Tuning a Minibinder Against a Pectinesterase Inhibitor Domain

The starting design is a helical minibinder of 75 residues that lies across the helices of its target, a pectinesterase inhibitor domain-containing protein from Lithospermum erythrorhizon. All structures and binding outcomes here are computed predictions, with no experimental measurement behind them.

Target sequence: MKNLLSYYTTLSFLLLASQINADIVDSTCKGTPNYKLCVDILRKDPRSSTADIKGLALITVNALQAHTIETLGKIKNLRKSMPGLEVTLSGCKKNYDVVVNYDIPEAFEGLQKGNAKFAESGVADAAVEAELCEGSFGGSKSPLNEANKLEGEIANVARQIIRKLL

Starting binder sequence: SEEEREFEIHEQFKSLLRDVAKKLSSAKENGASEEEIEKYKKELKELIEIAEKNGLFSEFQKRQRDWLKELVENL

Predicted structure:
């Protein structure tokens, strides 16, 4: 009796807590410009099940960092395979170097130290750098077009979650 | 408000620092003259010093300062 009741009470609490966090992810992502991307990022990360808004923001900044690093790897490969685009691809490397060395650390520091304005500035500037990389191709679609678009979309999801901490 | 003005000033220093950092990196990669590279190194070094005098990097962004200084020293 006591062991069965304790098990049932524990199971009921775990189910309620899981439902409460699922609702927070949903309501948080509805405030972003890309609901589906936001949900995909957050629900794929097991830390979302216990995160507050700051934790959800940190998860999206972490996703931005991972995508930035992946894009830098793609740029490195494209510079080898497409030497005719060296000038523009070298420029894109500089854009993404600023993102990984300046903007993303600023976003993490801002969130960790409770300075949401600085964190917002960091992810917003990351989006600008991706736009600058794409724009350097003079109106032609770059070989980085989808990567640049996704960088901006992740950055803007992170930005809107960070704004809830303002 | 004073806080809004302080944030805007901080953002302007950040913008200048990042712009010169990209110019220095570009000059190195594009094979610019040693004279042009030294111009951007000097400009970035001076901006870092002015930013430090204005309170940037005191509590936040120390990793970013260290990265900017590394660009000056390694180029």
């Amino acid at each position: 009796m006591k062991n069965l009741l304790s098990y049932y009470t524990t199971l009921s609490f775990l189910l309620l807590a899981s439902q409460i966090n699922a609702d927070i992810v949903d309501s948080t992502c509805k405030g972003t410009p890309n609901y589906k991307l936001c949900v995909d990022i957050l629900r794929k990360d097991p830390r979302s099940s216990t995160a507050d808004i700051k934790g959800l923001a940190l998860i999206t900044v972490n996703a931005l960092q991972a995508h930035t690093i992946e894009t830098l790897g793609k740029i490195k490969n494209l510079r080898k395979s497409m030497p005719g685009l060296e000038v523009t691809l070298s420029g894109c490397k500089k854009n993404y170097d600023v993102v990984v060395n300046y903007d993303i650390p600023e976003a993490f520091e801002g969130l960790q130290k409770g300075n949401a304005k600085f964190a917002e500035s960091g992810v917003a500037d990351a989006a600008v750098e991706a736009e600058l990389c794409e724009g350097s191709f003079g109106g032609s679609k770059s070989p980085l077009n989808e990567a640049n678009k996704l960088e901006g979309e992740i950055a803007n999801v992170a930005r809107q979650i960070i704004r809830k901490l303002l | 408000s004073e806080e809004e003005r302080e944030f805007e000033i901080h953002e302007q220093f950040k913008s200048l620092l990042r712009d010169v950092a990209k110019k220095l990196s570009s000059a190195k990669e594009n094979g610019a003259s040693e004279e042009e590279i030294e111009k951007y190194k000097k400009e970035l070094k001076e901006l870092i010093e002015i930013a430090e005098k204005n309170g940037l990097f005191s509590e936040f962004q120390k990793r970013q300062r260290d990265w900017l200084k590394e660009l000056v020293e390694n180029l």

Every target residue discussed is numbered 79 or higher, so lower numbers always belong to the binder. Binder helix 1 runs the length of the site. Its F7 and H10 rest against target F118, while K14, R18 and K22 form salt bridges with an acidic patch made of target D103, E106, D125 and E129. Farther along, E29 pairs with target R79 and K94. The loop carrying F60 and Q61 lies near target E109 and K113, and helix 3 sets W67 against target V98, N101 and Y102. Each new design is built from, and compared with, the best so far, called the working design.

1. The swap F60Y is evaluated for its effect on binding, and the prediction is unfavorable. In the binder's loop, F60 lies against target K113 and N115. Tyrosine keeps those neighbors and also reaches E109 and F118, but the backbone hydrogen bonds from binder E59 and Q61 disappear, as does the salt bridge from R18 to target D125. The added hydroxyl may unsettle the loop at a cost that the new contacts do not repay. The starting design remains the working design.

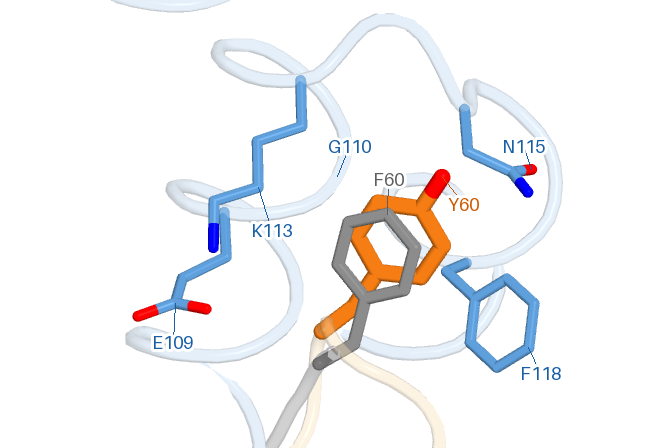
F60Y near target E109, K113, N115 and F118, with the old side chain in gray, the new one in orange and target residues in blue. The close-ups each come from a single predicted structure, whose polar contacts are dashed; some don't hold up in repeat predictions, and the text doesn't count them.

2. Predicted binding after Q64T is better than that of the working design. Glutamine on helix 3 hydrogen-bonds to the backbone of target Y102. Threonine bonds to the backbone of N101 instead, still touching Y102, and binder R63 gains a hydrogen bond to N101 as well. Some polar contacts lapse, including the one from Q61 to target E106. A short, less flexible side chain plausibly seats helix 3 more snugly. Q64T is carried forward.

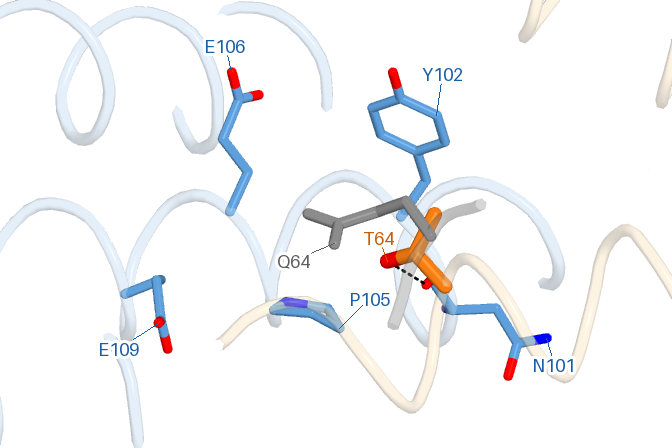
Q64T beside target N101, Y102 and P105.

3. As a result of S25A and Q61R, computed affinity increases. Alanine, which suits a helix better than serine, preserves the contact between helix 1 and target K94. In the loop, Q61 simply leans on target E109, whereas arginine forms a salt bridge with it and stretches along P105 and E106. A long, positive side chain fits this acidic surface and is a likely contributor, although the paired swaps cannot be credited separately. Both enter the working design.

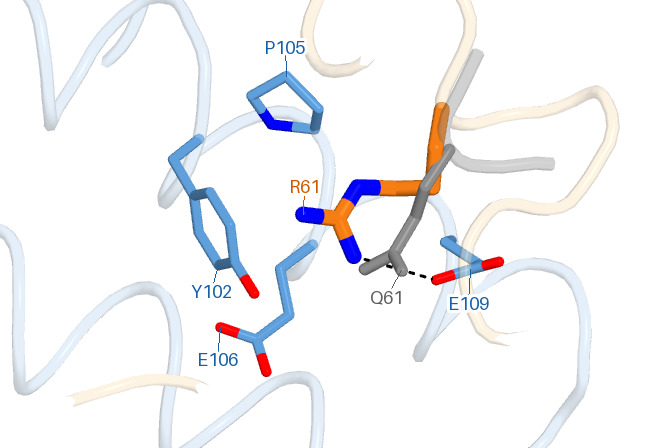
Q61R with target P105, E106 and E109.

4. Together, E29D, F60K and R61N render the binder less sticky toward the target in the model. Aspartate at 29 still engages target S90 and K94 but loses the salt bridge to R79, presumably for lack of reach. Lysine at 60 only grazes Q112, where phenylalanine covered E109, Q112 and K113. Asparagine at 61 reduces the salt bridge with E109 to a hydrogen bond. Each swap gives something up, so the blame cannot be assigned to one, and none is kept.

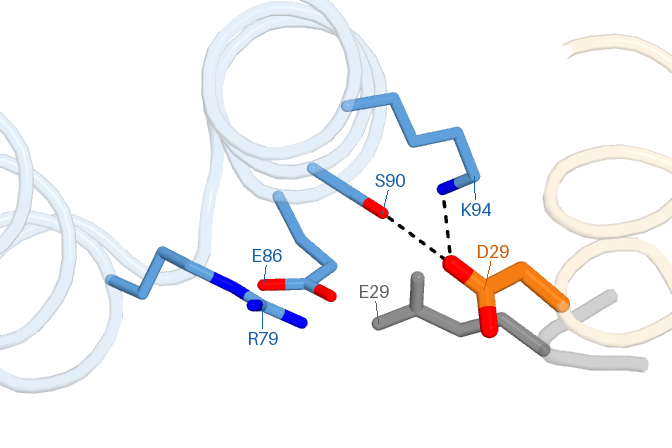
E29D among target R79, E86, S90 and K94.

5. The expectation is that K28L with F60L greatly weakens binding. K28, on helix 1, has no lasting contact with the target, while F60 lies against target E109, Q112 and K113. The variant cannot be placed reliably on the target, so there are no new contacts to compare, and the old ones do not explain so large a drop. The working design is unchanged.

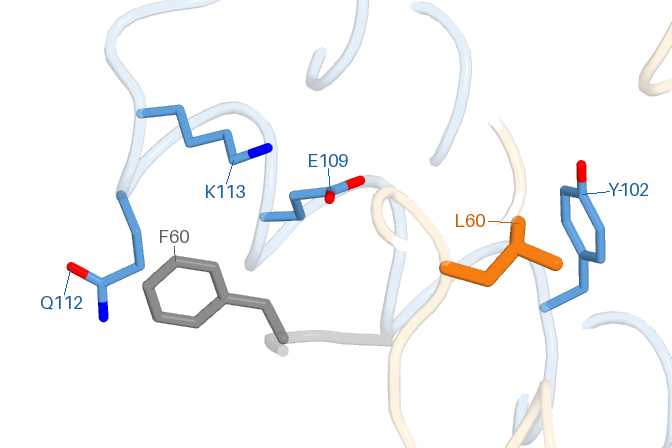
F60L laid onto the earlier design's pose, near target E109, Q112 and K113.

6. When L17F is evaluated, the predicted effect on binding is strongly unfavorable. Leucine on helix 1 touches target Y102, and phenylalanine does too, so the contacts alone give no reason. Binder K14, R18, T64 and W67 also gather around that tyrosine, and one inference is that a larger, rigid ring crowds them. Leucine stays.

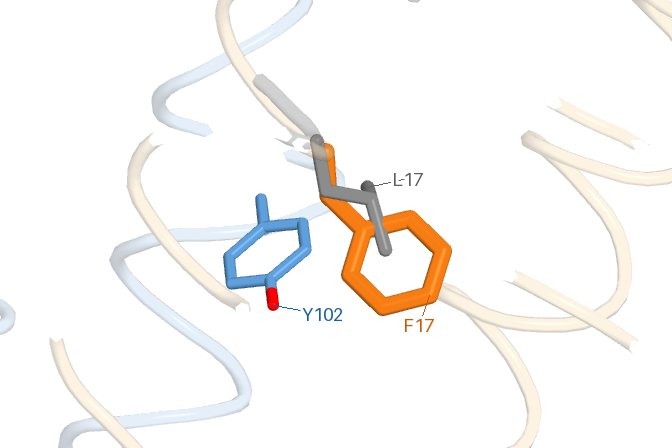
L17F next to target Y102.

7. Modelled binding after Q12R is on par with that of the working design. Neither side chain at this helix 1 position engages the target, and binder W67 loses a contact with target D97 at no evident cost. Extra positive charge seems to offer little without an acidic partner in reach. The swap is not retained.

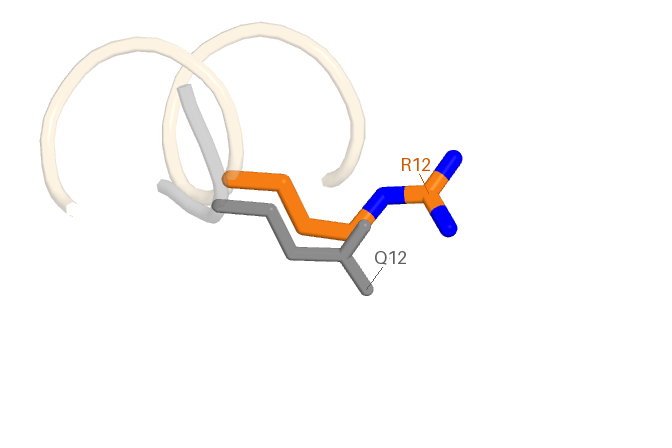
Q12R, with no target residue close enough to be drawn.

8. With H10D, A25R and F57Y, predicted affinity falls sharply. Beforehand, H10 touches target F118, A25 touches K94, and loop residue F57 makes no regular target contact. No trustworthy arrangement of the new complex emerges, so any explanation is tentative. Aspartate would add negative charge near target E106, and arginine would put a bulky positive group beside K94. Either could be harmful, and F57Y cannot be ruled out. All are discarded.

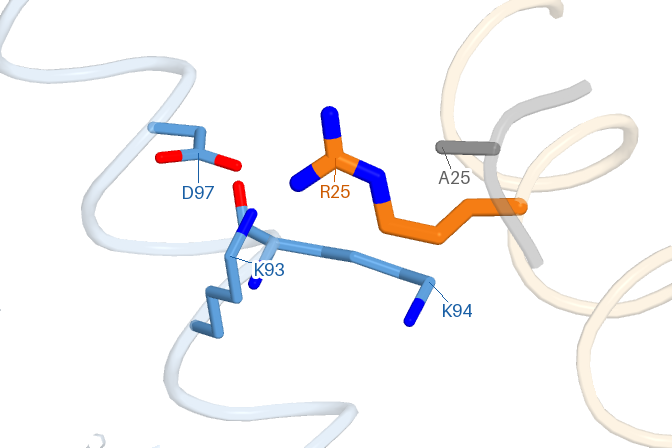
A25R laid onto the earlier design's pose, near target K93, K94 and D97.

9. The swaps R18K, F60L and K69L render the binder stickier toward the target, according to the prediction. On helix 1, R18 forms salt bridges with target D103 and E129. Lysine pairs with D103 and D125 instead and still lies along V98 and Y102, so it combines charge pairing with nonpolar contact much as arginine does. Leucine at 60 covers the same E109, Q112 and K113 as phenylalanine, suggesting that a ring is unnecessary. Position 69, on helix 3, stays clear of the target. No swap is isolated, and all three join the working design. F60L, present in design 5, is evidently tolerable in this company.

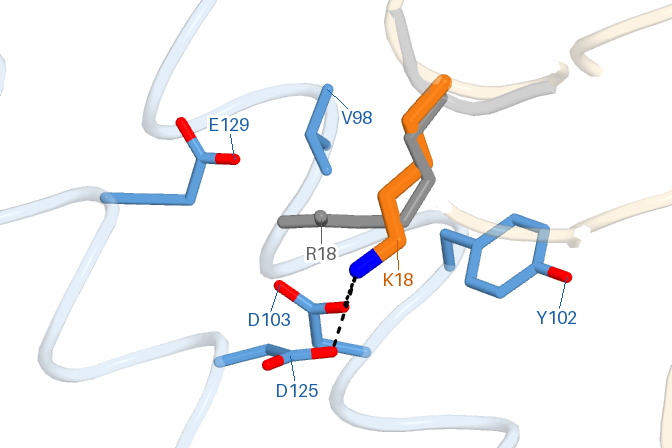
R18K with target V98, Y102, D103, D125 and E129.

10. The forecast is that H10S leaves binding about unchanged. Serine touches target F118 just as histidine does, which suggests that this helix 1 position has no particular need for a ring. With no predicted gain, the working design keeps histidine.

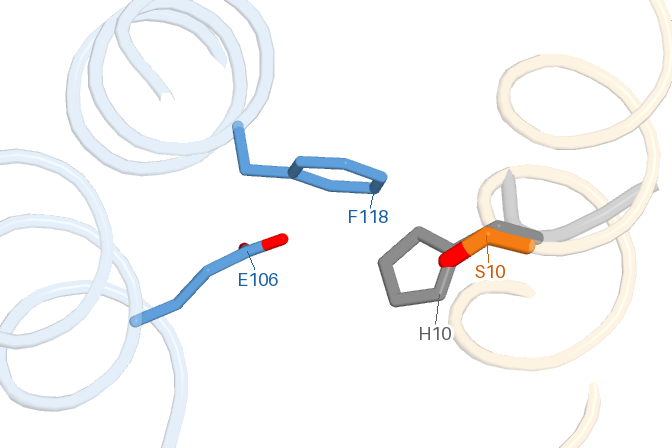
H10S near target E106 and F118.

11. The pair L17F and E59D is evaluated, and the computed verdict on binding is strongly unfavorable. F17 still meets target Y102, and loop position 59 is out of contact with either acid. The binder, however, settles differently on the target. K18 leaves Y102, S26 leaves K94, and S58 loses its hydrogen bond to E109. New contacts, including H10 to E106 and K18 to E129, apparently fail to compensate. Given design 6, L17F is the likelier cause. Neither swap is kept.

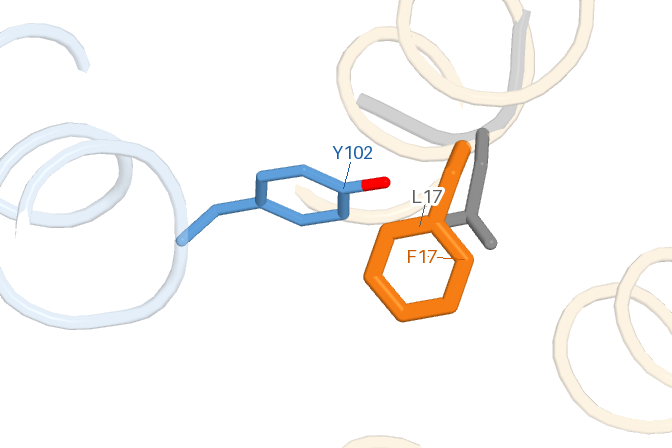
L17F and target Y102 in the design that also carries E59D.

12. Predicted binding after H10S, E11Q and Q12R roughly matches that of the working design. E11, on helix 1, sits close to the like charges of target E106 and D125. Glutamine removes that pairing and preserves the hydrogen bond to S121, yet no benefit appears, perhaps because binder K14 already offsets the repulsion. S10 still touches target F118, and R12 remains off the interface. The working design stands.

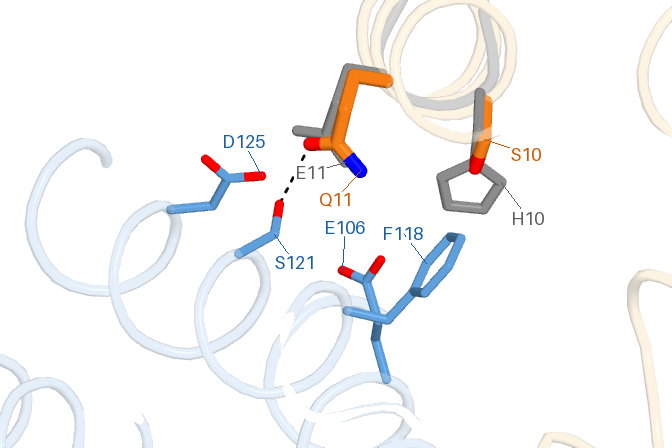
E11Q and H10S with target E106, F118, S121 and D125.

13. Following L17F, E59D and N74K, modelled affinity drops steeply. Positions 59 and 74 lie in loops and do not engage the target before or after. F17 touches target Y102, and the binder is again displaced: F13 comes against Y102 as K18 leaves it, and S26 and S58 lose their partners. The repetition supports the idea that phenylalanine fits poorly at 17. The swaps are dropped.

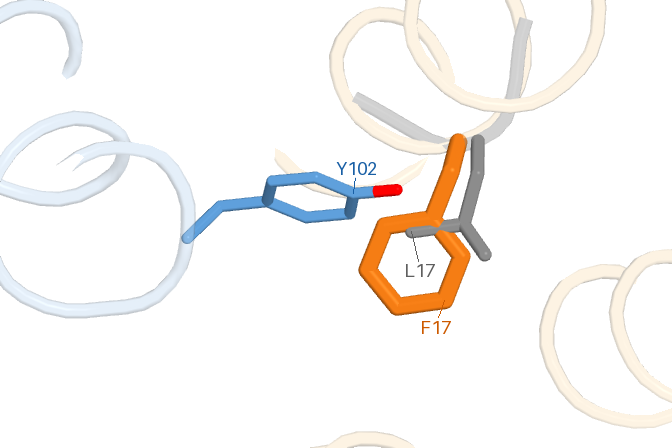
L17F and target Y102 in the design that also carries E59D and N74K.

14. In the model, E11Q, K28L and S33P render the binder no more or less sticky toward the target. Q11 keeps the hydrogen bond to target S121, while positions 28 on helix 1 and 33 in a loop stay away from the target. L28 and L60 coexist here without apparent harm, so the result of design 5 seems to depend on the surrounding sequence. Nothing is carried forward.

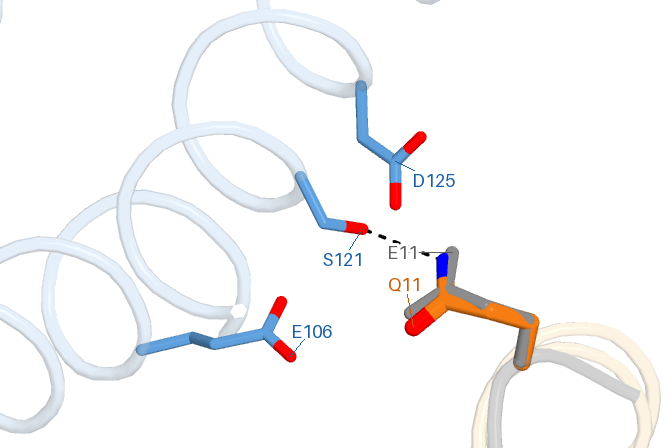
E11Q near target E106, S121 and D125 in the design that also carries K28L and S33P.

15. The estimate is that E11Q, L56V and D66N leave binding much as it is. Glutamine again bonds to target S121 without the charge conflict. Valine at loop position 56 gives up only a glancing touch on target E109, and position 66 on helix 3 makes no sustained contact either way. Easing the repulsion at 11 once more brings no visible reward, and the working design is unchanged.

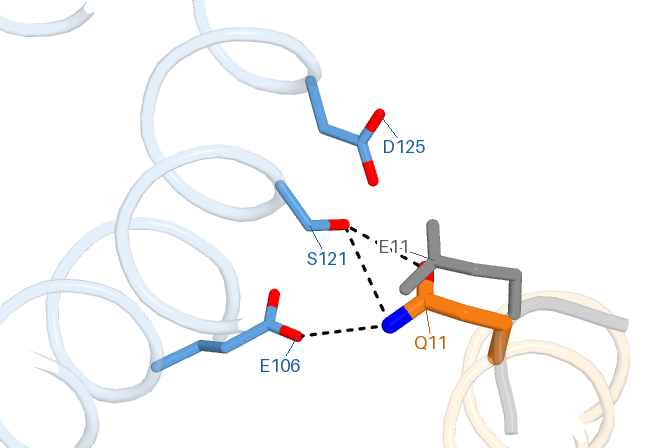
E11Q near target E106, S121 and D125 in the design that also carries L56V and D66N.

The best design overall is design 9, which carries R18K, S25A, F60L, Q61R, Q64T and K69L. It is predicted to bind far better than the starting design, and its interface is modelled with confidence.

Final binder sequence: SEEEREFEIHEQFKSLLKDVAKKLASAKENGASEEEIEKYKKELKELIEIAEKNGLFSELRKRTRDWLLELVENL

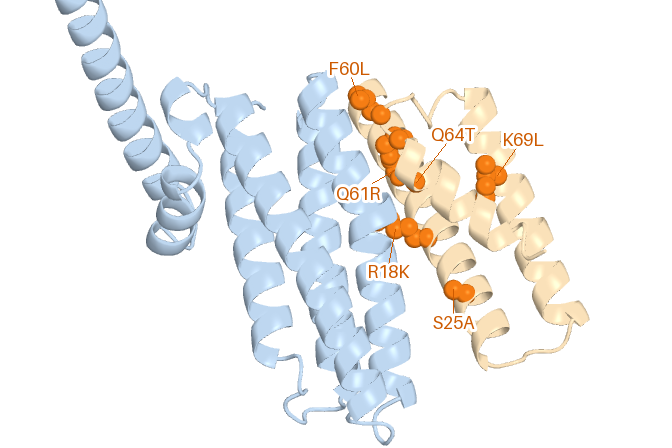
The whole final complex, with the target in pale blue, the binder in pale orange and side chains that differ from the start as orange spheres.

For this target, the predictions favor a close nonpolar fit around V98 and Y102, bordered by complementary charges. Binder L17 and W67 supply that fit, and a compact threonine at 64 hydrogen-bonds to the backbone of target N101, with R63 alongside. Long, positive side chains at binder 14, 18 and 22 meet the acidic patch, and arginine at 61 pairs with target E109. At one end of the site, binder F7 covers target K117 and F118. At the other, the favored design has a small alanine at 25 and a glutamate at 29 long enough to reach target R79 as well as K94. Position 60 accommodates leucine or phenylalanine.

The predictions argue most clearly against phenylalanine at binder 17, and also against tyrosine at 60. Aspartate at 10 or 29, arginine at 25, tyrosine at 57, lysine at 60 and asparagine at 61 deserve caution, though each appears only within a losing combination. Serine at 10, glutamine at 11 and arginine at 12 seem tolerated but offer no predicted gain in binding.